# Antibody substitutions against ribosomal protein bL9

The target was large ribosomal subunit protein bL9 from the Terrabacteria group, possibly a single domain of it.

Target sequence: MRVILKAEVRGLGRTGDIKDVADGYARNYLLPKGLAIEATGGELKHLAQERQAERTKKDRAHQDAEELAQRLGAVTLVFRLKAGEQGKTFGSVTAKEVAEALKKEVRTEIDKTKVVLREPLRSLGVHKVEVRLLADVRADVTVAIEPA

Starting antibody Fv: VH: DVQLQESGPSLVKPSQTLSLTCSVTGDSSTPHIYSWIRKFPGNRLEYMGYVASPDAPLYNPSLKSRISITRDTSKNQYYLDLNSVTTEDTATYYCANLLLDYWGQGTLVTVSA VL: DIVLTQSPATLSVTPGNSVSLSCRASQSVTNQLHWYQQKSHESPRLLIKAISVLESGIPSRFSGSGSGTDFTLSINSVETEDFGMYFCQQDKDEPYTFGGGTKLEIK

Folding the sequences together gives this model.
Amino acid sequence: MRVILKAEVRGLGRTGDIKDVADGYARNYLLPKGLAIEATGGELKHLAQERQAERTKKDRAHQDAEELAQRLGAVTLVFRLKAGEQGKTFGSVTAKEVAEALKKEVRTEIDKTKVVLREPLRSLGVHKVEVRLLADVRADVTVAIEPA
Amino acid sequence: DVQLQESGPSLVKPSQTLSLTCSVTGDSSTPHIYSWIRKFPGNRLEYMGYVASPDAPLYNPSLKSRISITRDTSKNQYYLDLNSVTTEDTATYYCANLLLDYWGQGTLVTVSA
Amino acid sequence: DIVLTQSPATLSVTPGNSVSLSCRASQSVTNQLHWYQQKSHESPRLLIKAISVLESGIPSRFSGSGSGTDFTLSINSVETEDFGMYFCQQDKDEPYTFGGGTKLEIK
């Protein structure tokens, strides 16, 4: 009997695995205990359709992130802060402020946790700030801080 | 749109200071940070630096001991001083905005004895 | 310093043909790679920013592609007004640098 595992089964496999097992093992143990379901032609077709839909959704999300990264590369955010000695500012630009300014520029919500900024920006001039949209999709945004 | 115009001498003797002015007029682009770039004979471009405030210039390290970039916000003018010039400093000098999408017309400065 | 190496140094083309110009960076510049055109007796003109974003007013026959360290400027169906110098430029790391240029000339 071919079964689709619904739980991890030691010595057999993990959730979602398709295994050929002895009919008695399936009928007397795996199926009654809810550890698997019979891999009928209809169930296998349904599983294949779900896997294809998941791949298509993932590919589209990755493409959308790449398109956004491209747009972010052309963005320059401008902040005006009062400055003192050696261009040090009296305020700072935080990841939250960068994310809010980006939302306005690209009209897409960008969470502040995607803005890679270990310390708030506190100097006049040009800063390159990384935005991590996905683990493998990153973009630099130009942040210019000029005197108020 | 912003307009940029370089002005200054076209001939400078070796060991002197090259001094240029960039005048900015029209609708200002943002940010209000302006750069100096030069083009040598043979079509090589070199980014020289910018100034965000008198205390916050950024200079190309190859020029750091000789270069000064300053601004006068009341006149909307940006200044380049390059000390101790040699014939190797002969170039067309441009000012541009930070994004380098607005450039002045450029001014040729020849360094010659 | 990040070195940008452009190839070829000179490219001769008959108008109407398409061309590709190469820019290679000595280390990753991420998306911070820009393309400029400079015709004789003119200032540089920004064509493409951030690899592939066409600047306003630039004809759609220009396009940019690449990632990280390898970048291409493409001109589909070259017109006589396109002849001149082409430079790539990075502003990822200071000092900002330009490539050595590609001269596009009539064959």

The site covered a helix (target A69 to A74), strands bearing T76, V78, V126, K128 and D140 to P147, and nearby loops. Numbering is sequential along each chain rather than by an antibody scheme. Nothing was measured: all structures and binding effects were computed.

## Step 1: heavy I to R at position 33, light N to G at position 31

Heavy I33 grazed target G125, I145 and E146, while light N31 hydrogen-bonded to the backbone of target A69 and D140. Predicted binding was greatly reduced, and the pair was dropped. No reliable complex emerged, and neither substitution could be singled out.

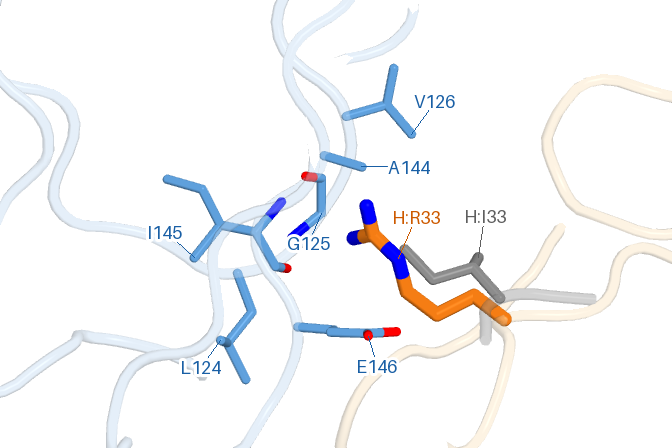
Heavy I33 (gray) and its replacement R (orange), overlaid on the earlier pose near target G125, I145 and E146 (blue). Throughout, dashed lines are the polar contacts of just the one model drawn; the description keeps to bonds found in a majority of the models.

## Step 2: heavy P to V at position 31, light V to K at position 53

Heavy P31 rested against target V78 and A144, and light V53 against target A74. The variant ranked far worse and was discarded. Its placement was uncertain, though disturbing either small nonpolar contact could have been costly.

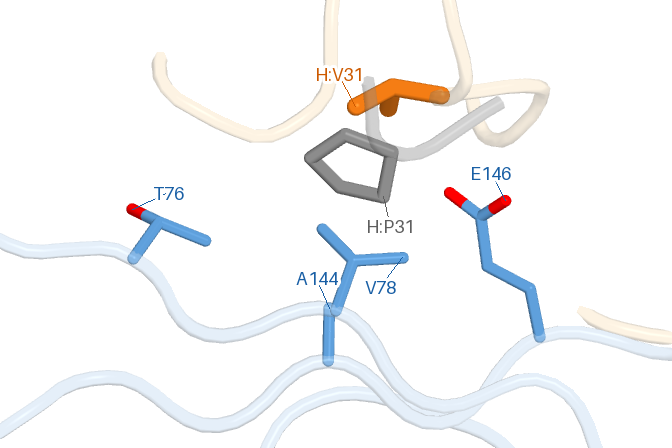
Heavy P to V at position 31, near target V78 and A144.

## Step 3: heavy L to F at position 100

Heavy L100 had no lasting contact with the target. Its substitution was predicted to improve binding greatly, giving the best design so far. F100 made no lasting contact either, but heavy I33 now settled against target G125. The aromatic ring may have helped indirectly, by bracing the binding loops.

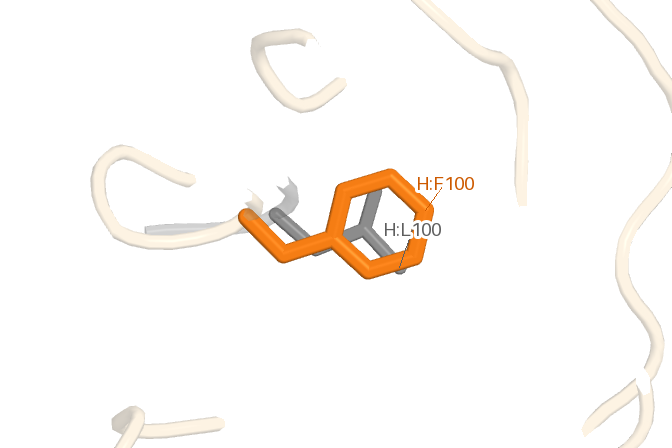
Heavy L to F at position 100, with no target residue close enough to draw.

## Step 4: heavy P to L at position 31

Heavy P31 lay against target V78. With leucine, the antibody was predicted to bind far more weakly, so proline stayed. The complex could not be placed reliably. Since valine had also fared badly, albeit with another substitution, proline's compact, rigid ring probably mattered more than hydrophobicity alone.

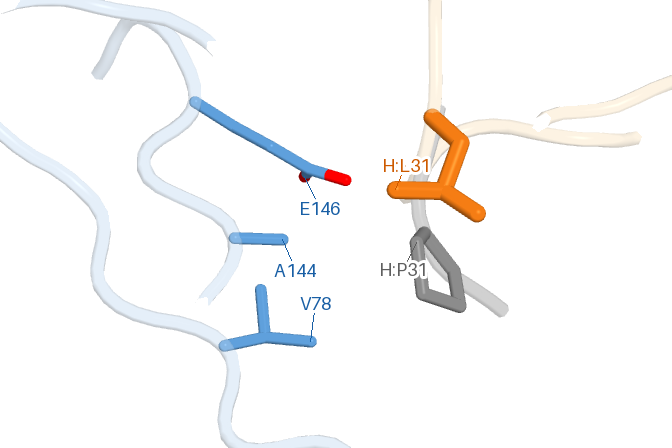
Heavy P to L at position 31, near target V78 and A144.

## Step 5: light N to S at position 31, light S to A at position 52

Light N31 hydrogen-bonded to the backbone of target A69 and D140 and touched A139; light S52 skimmed target Q70. Predicted binding was essentially unchanged, and neither substitution was kept. S31 only brushed target G73, A52 still skimmed Q70, and light T30 lost its packing against D140. The asparagine's hydrogen bonds therefore seemed dispensable.

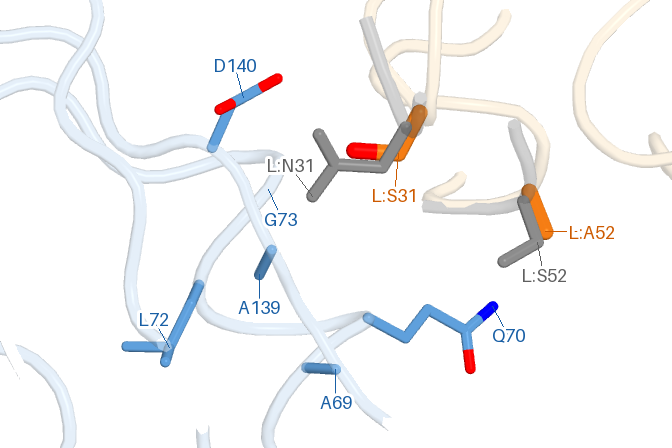
Light N to S at position 31 and S to A at position 52, near target A69, Q70 and D140.

## Step 6: light K to Y at position 49, light Y to F at position 96

Light K49, a framework residue, leaned on target A74, and light Y96 just reached target V126. The modelled interface deteriorated sharply, and both were rejected. Without a dependable structure, the effects of adding a ring and removing a hydroxyl could not be separated.

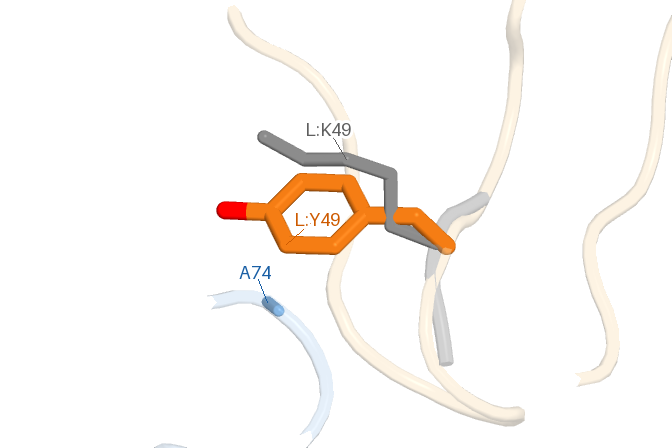
Light K to Y at position 49, overlaid on the earlier pose beside target A74.

## Step 7: heavy I to W at position 33, heavy L to N at position 99

Heavy I33 contacted target G125, and heavy L99 contacted target T76. The pair was predicted to improve binding and joined F100 in the best design so far. W33 spread across target G125, V126 and A144 to E146, while N99 only grazed T76. Heavy H32 lost its backbone hydrogen bond to E146, and heavy Y50 its packing on G125 and V126. Either broader aromatic coverage or a polar neighbour for threonine might explain the gain.

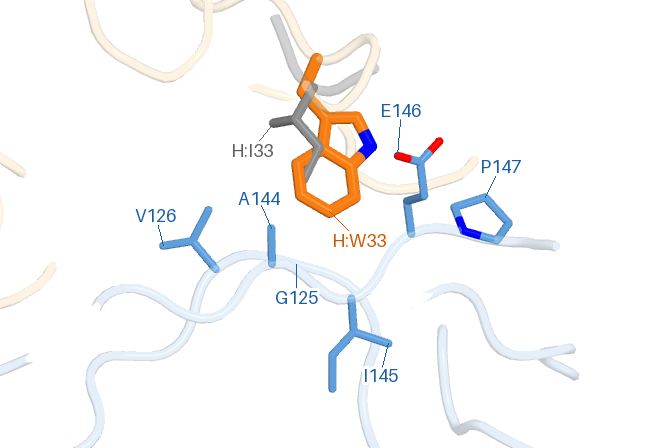
Heavy I to W at position 33, near target G125, V126 and A144 to E146.

## Step 8: heavy Y to G at position 50, light D to G at position 91

Heavy Y50 hydrogen-bonded to the backbone of target V126, and light D91 formed a salt bridge with target K128. This variant ranked far worse and was set aside. G50 lost touch with the target, and G91 offered K128 only a backbone hydrogen bond. Heavy W33 and A52 also shed contacts. Heavy H32 regained its bond to target E146, apparently too little to replace two polar anchors.

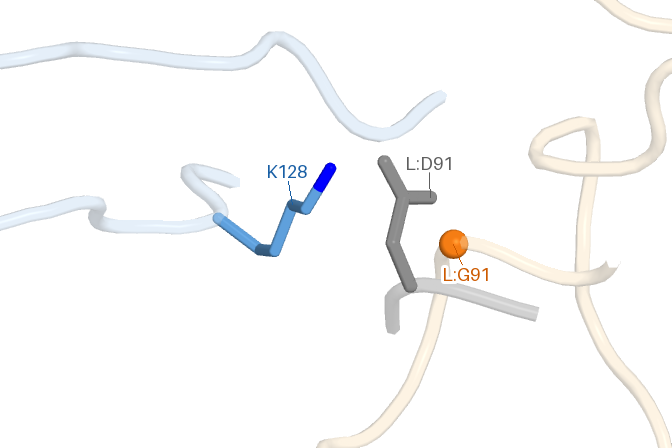
Light D to G at position 91, beside target K128.

## Step 9: heavy N to D at position 99

Heavy N99 made only glancing contact with target T76. Aspartate was predicted to impair binding, so asparagine remained. D99 did form a hydrogen bond to T76, but that may not have repaid the cost of stripping water from a charged group.

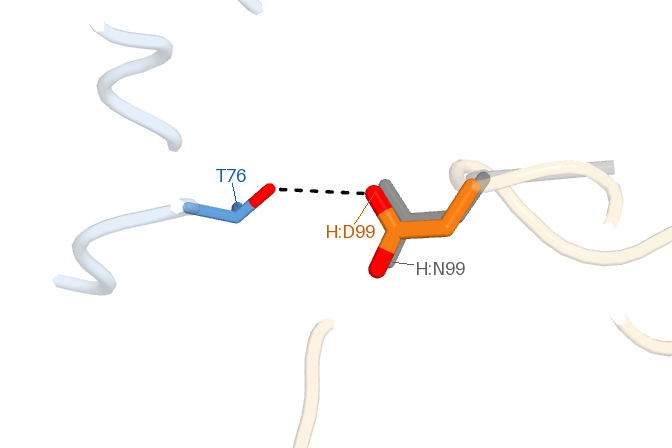
Heavy N to D at position 99, beside target T76.

## Step 10: light I to V at position 51

Light I51 did not consistently touch the target. Predicted binding stayed about level, and isoleucine was retained. V51 was similarly uninvolved, so losing a methyl group probably mattered little.

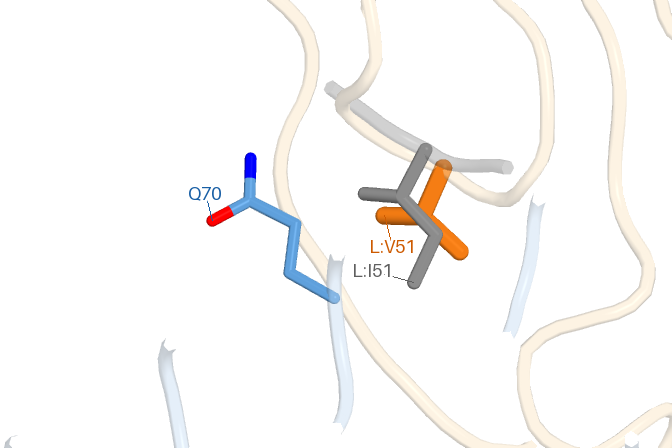
Light I to V at position 51, with target Q70 nearby.

## Step 11: heavy Y to G at position 50

Heavy Y50, hydrogen-bonded to the backbone of target V126, was now replaced alone. The antibody was predicted to bind more weakly, and tyrosine stayed. G50 made no lasting contact, heavy W33 left target A144 and I145, and heavy A52 left L124, despite gains by heavy H32 at E146 and heavy S53 at P147. Tyrosine probably supported its neighbours as well as bonding. The larger loss in step 8 suggested that light D91 contributed too.

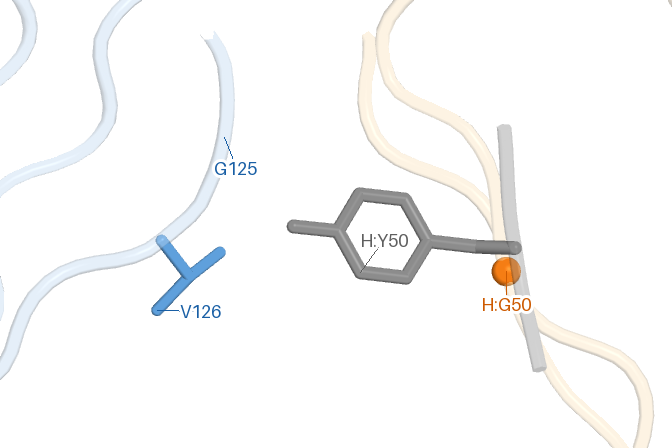
Heavy Y to G at position 50, near target G125 and V126.

## Step 12: heavy W to I at position 33, heavy A to V at position 52

Heavy W33 covered target G125, V126 and A144 to E146, while heavy A52 met target L124. Predicted binding improved, making this the best design so far, with N99 and F100 still aboard. The restored I33 only brushed V126 and A144, and V52 lay against L124. Heavy H32 recovered its backbone bond to E146, and heavy Y50 its packing on G125 and V126. Valine may have suited the nonpolar leucine, or removing tryptophan may have relieved crowding; tryptophan's broad coverage was evidently not essential.

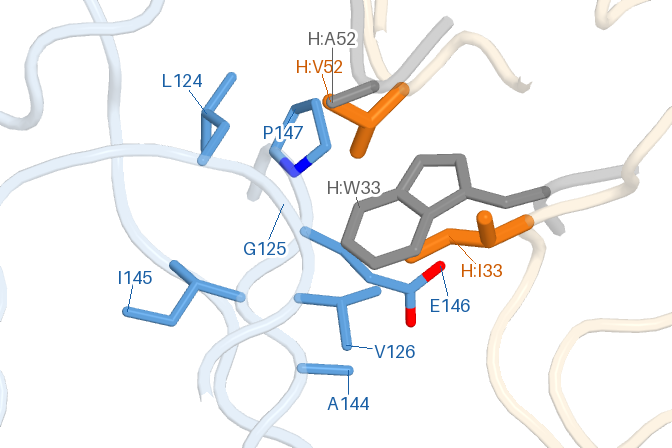
Heavy W to I at position 33 and A to V at position 52, near target L124, V126 and A144.

## Step 13: heavy Y to D at position 50, light K to Y at position 92

Heavy Y50 lay over target G125 and V126, bonding to the latter's backbone, and light K92 formed a salt bridge with target D140. Together the substitutions were predicted to impair binding severely and were abandoned. No trustworthy complex resulted; plausible causes included placing a charge beside valine and removing D140's positive partner.

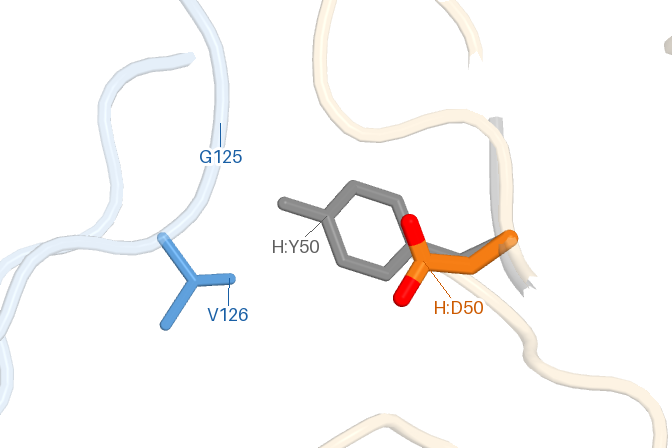
Heavy Y to D at position 50, overlaid on the earlier pose near target G125 and V126.

## Step 14: heavy V to I at position 52, light T to S at position 30

Heavy V52 contacted target L124, while light T30 touched and hydrogen-bonded to target D140. The variant ranked about the same and was not adopted. I52 additionally reached target G125, E146 and P147, S30 kept only the hydrogen bond, and light N31 met target A139. The changes may have offset each other, or each mattered little.

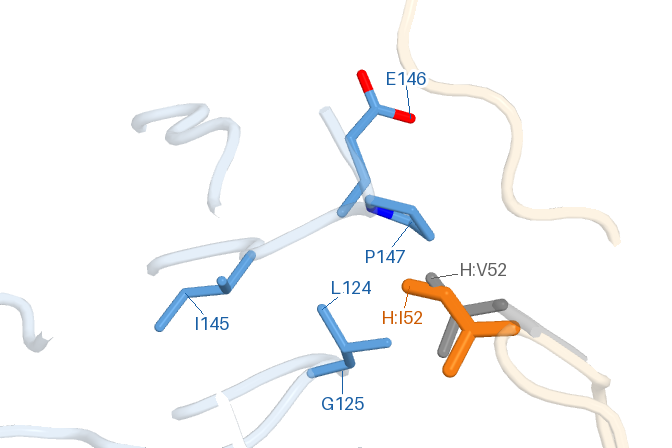
Heavy V to I at position 52, near target L124, G125, E146 and P147.

## The resulting design

The best design overall came from step 12 and ranked far better than the start, with a confidently modelled interface. It carried heavy A to V at position 52, L to N at position 99 and L to F at position 100.

Final sequence: VH: DVQLQESGPSLVKPSQTLSLTCSVTGDSSTPHIYSWIRKFPGNRLEYMGYVVSPDAPLYNPSLKSRISITRDTSKNQYYLDLNSVTTEDTATYYCANLNFDYWGQGTLVTVSA VL: DIVLTQSPATLSVTPGNSVSLSCRASQSVTNQLHWYQQKSHESPRLLIKAISVLESGIPSRFSGSGSGTDFTLSINSVETEDFGMYFCQQDKDEPYTFGGGTKLEIK

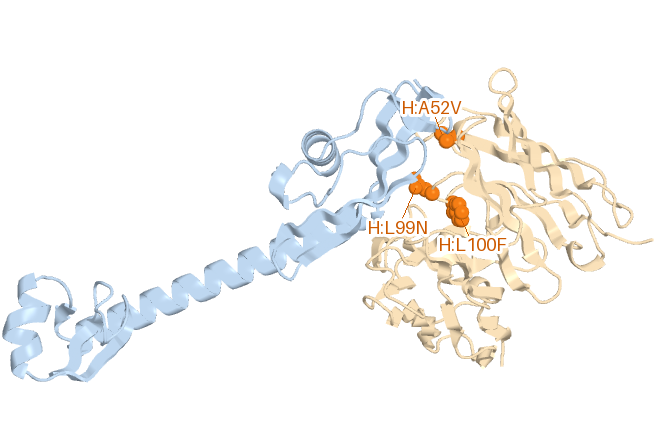
The whole final complex, with the target pale blue, the antibody pale orange and the changed side chains as orange spheres.

## What the target wants

On the heavy chain, the predictions favored proline at 31 against target V78 and A144, tyrosine at 50 over target G125 and V126, and a branched nonpolar residue at 52 beside target L124. They also favored phenylalanine at 100, behind the interface, and neutral asparagine at 99, which hydrogen-bonded to target T76 in the final model. Only phenylalanine's gain over the starting residue was isolated.

On the light chain, the favored design kept complementary charges, D91 for target K128 and K92 for target D140, with Q32 hydrogen-bonding to both target residues. Light K49, A50 and V53 covered target A74.

The predictions argued against leucine at heavy 31, glycine at heavy 50 and aspartate at heavy 99, and, less directly, against removing either salt bridge. Extra contacts alone did not reliably improve predicted binding.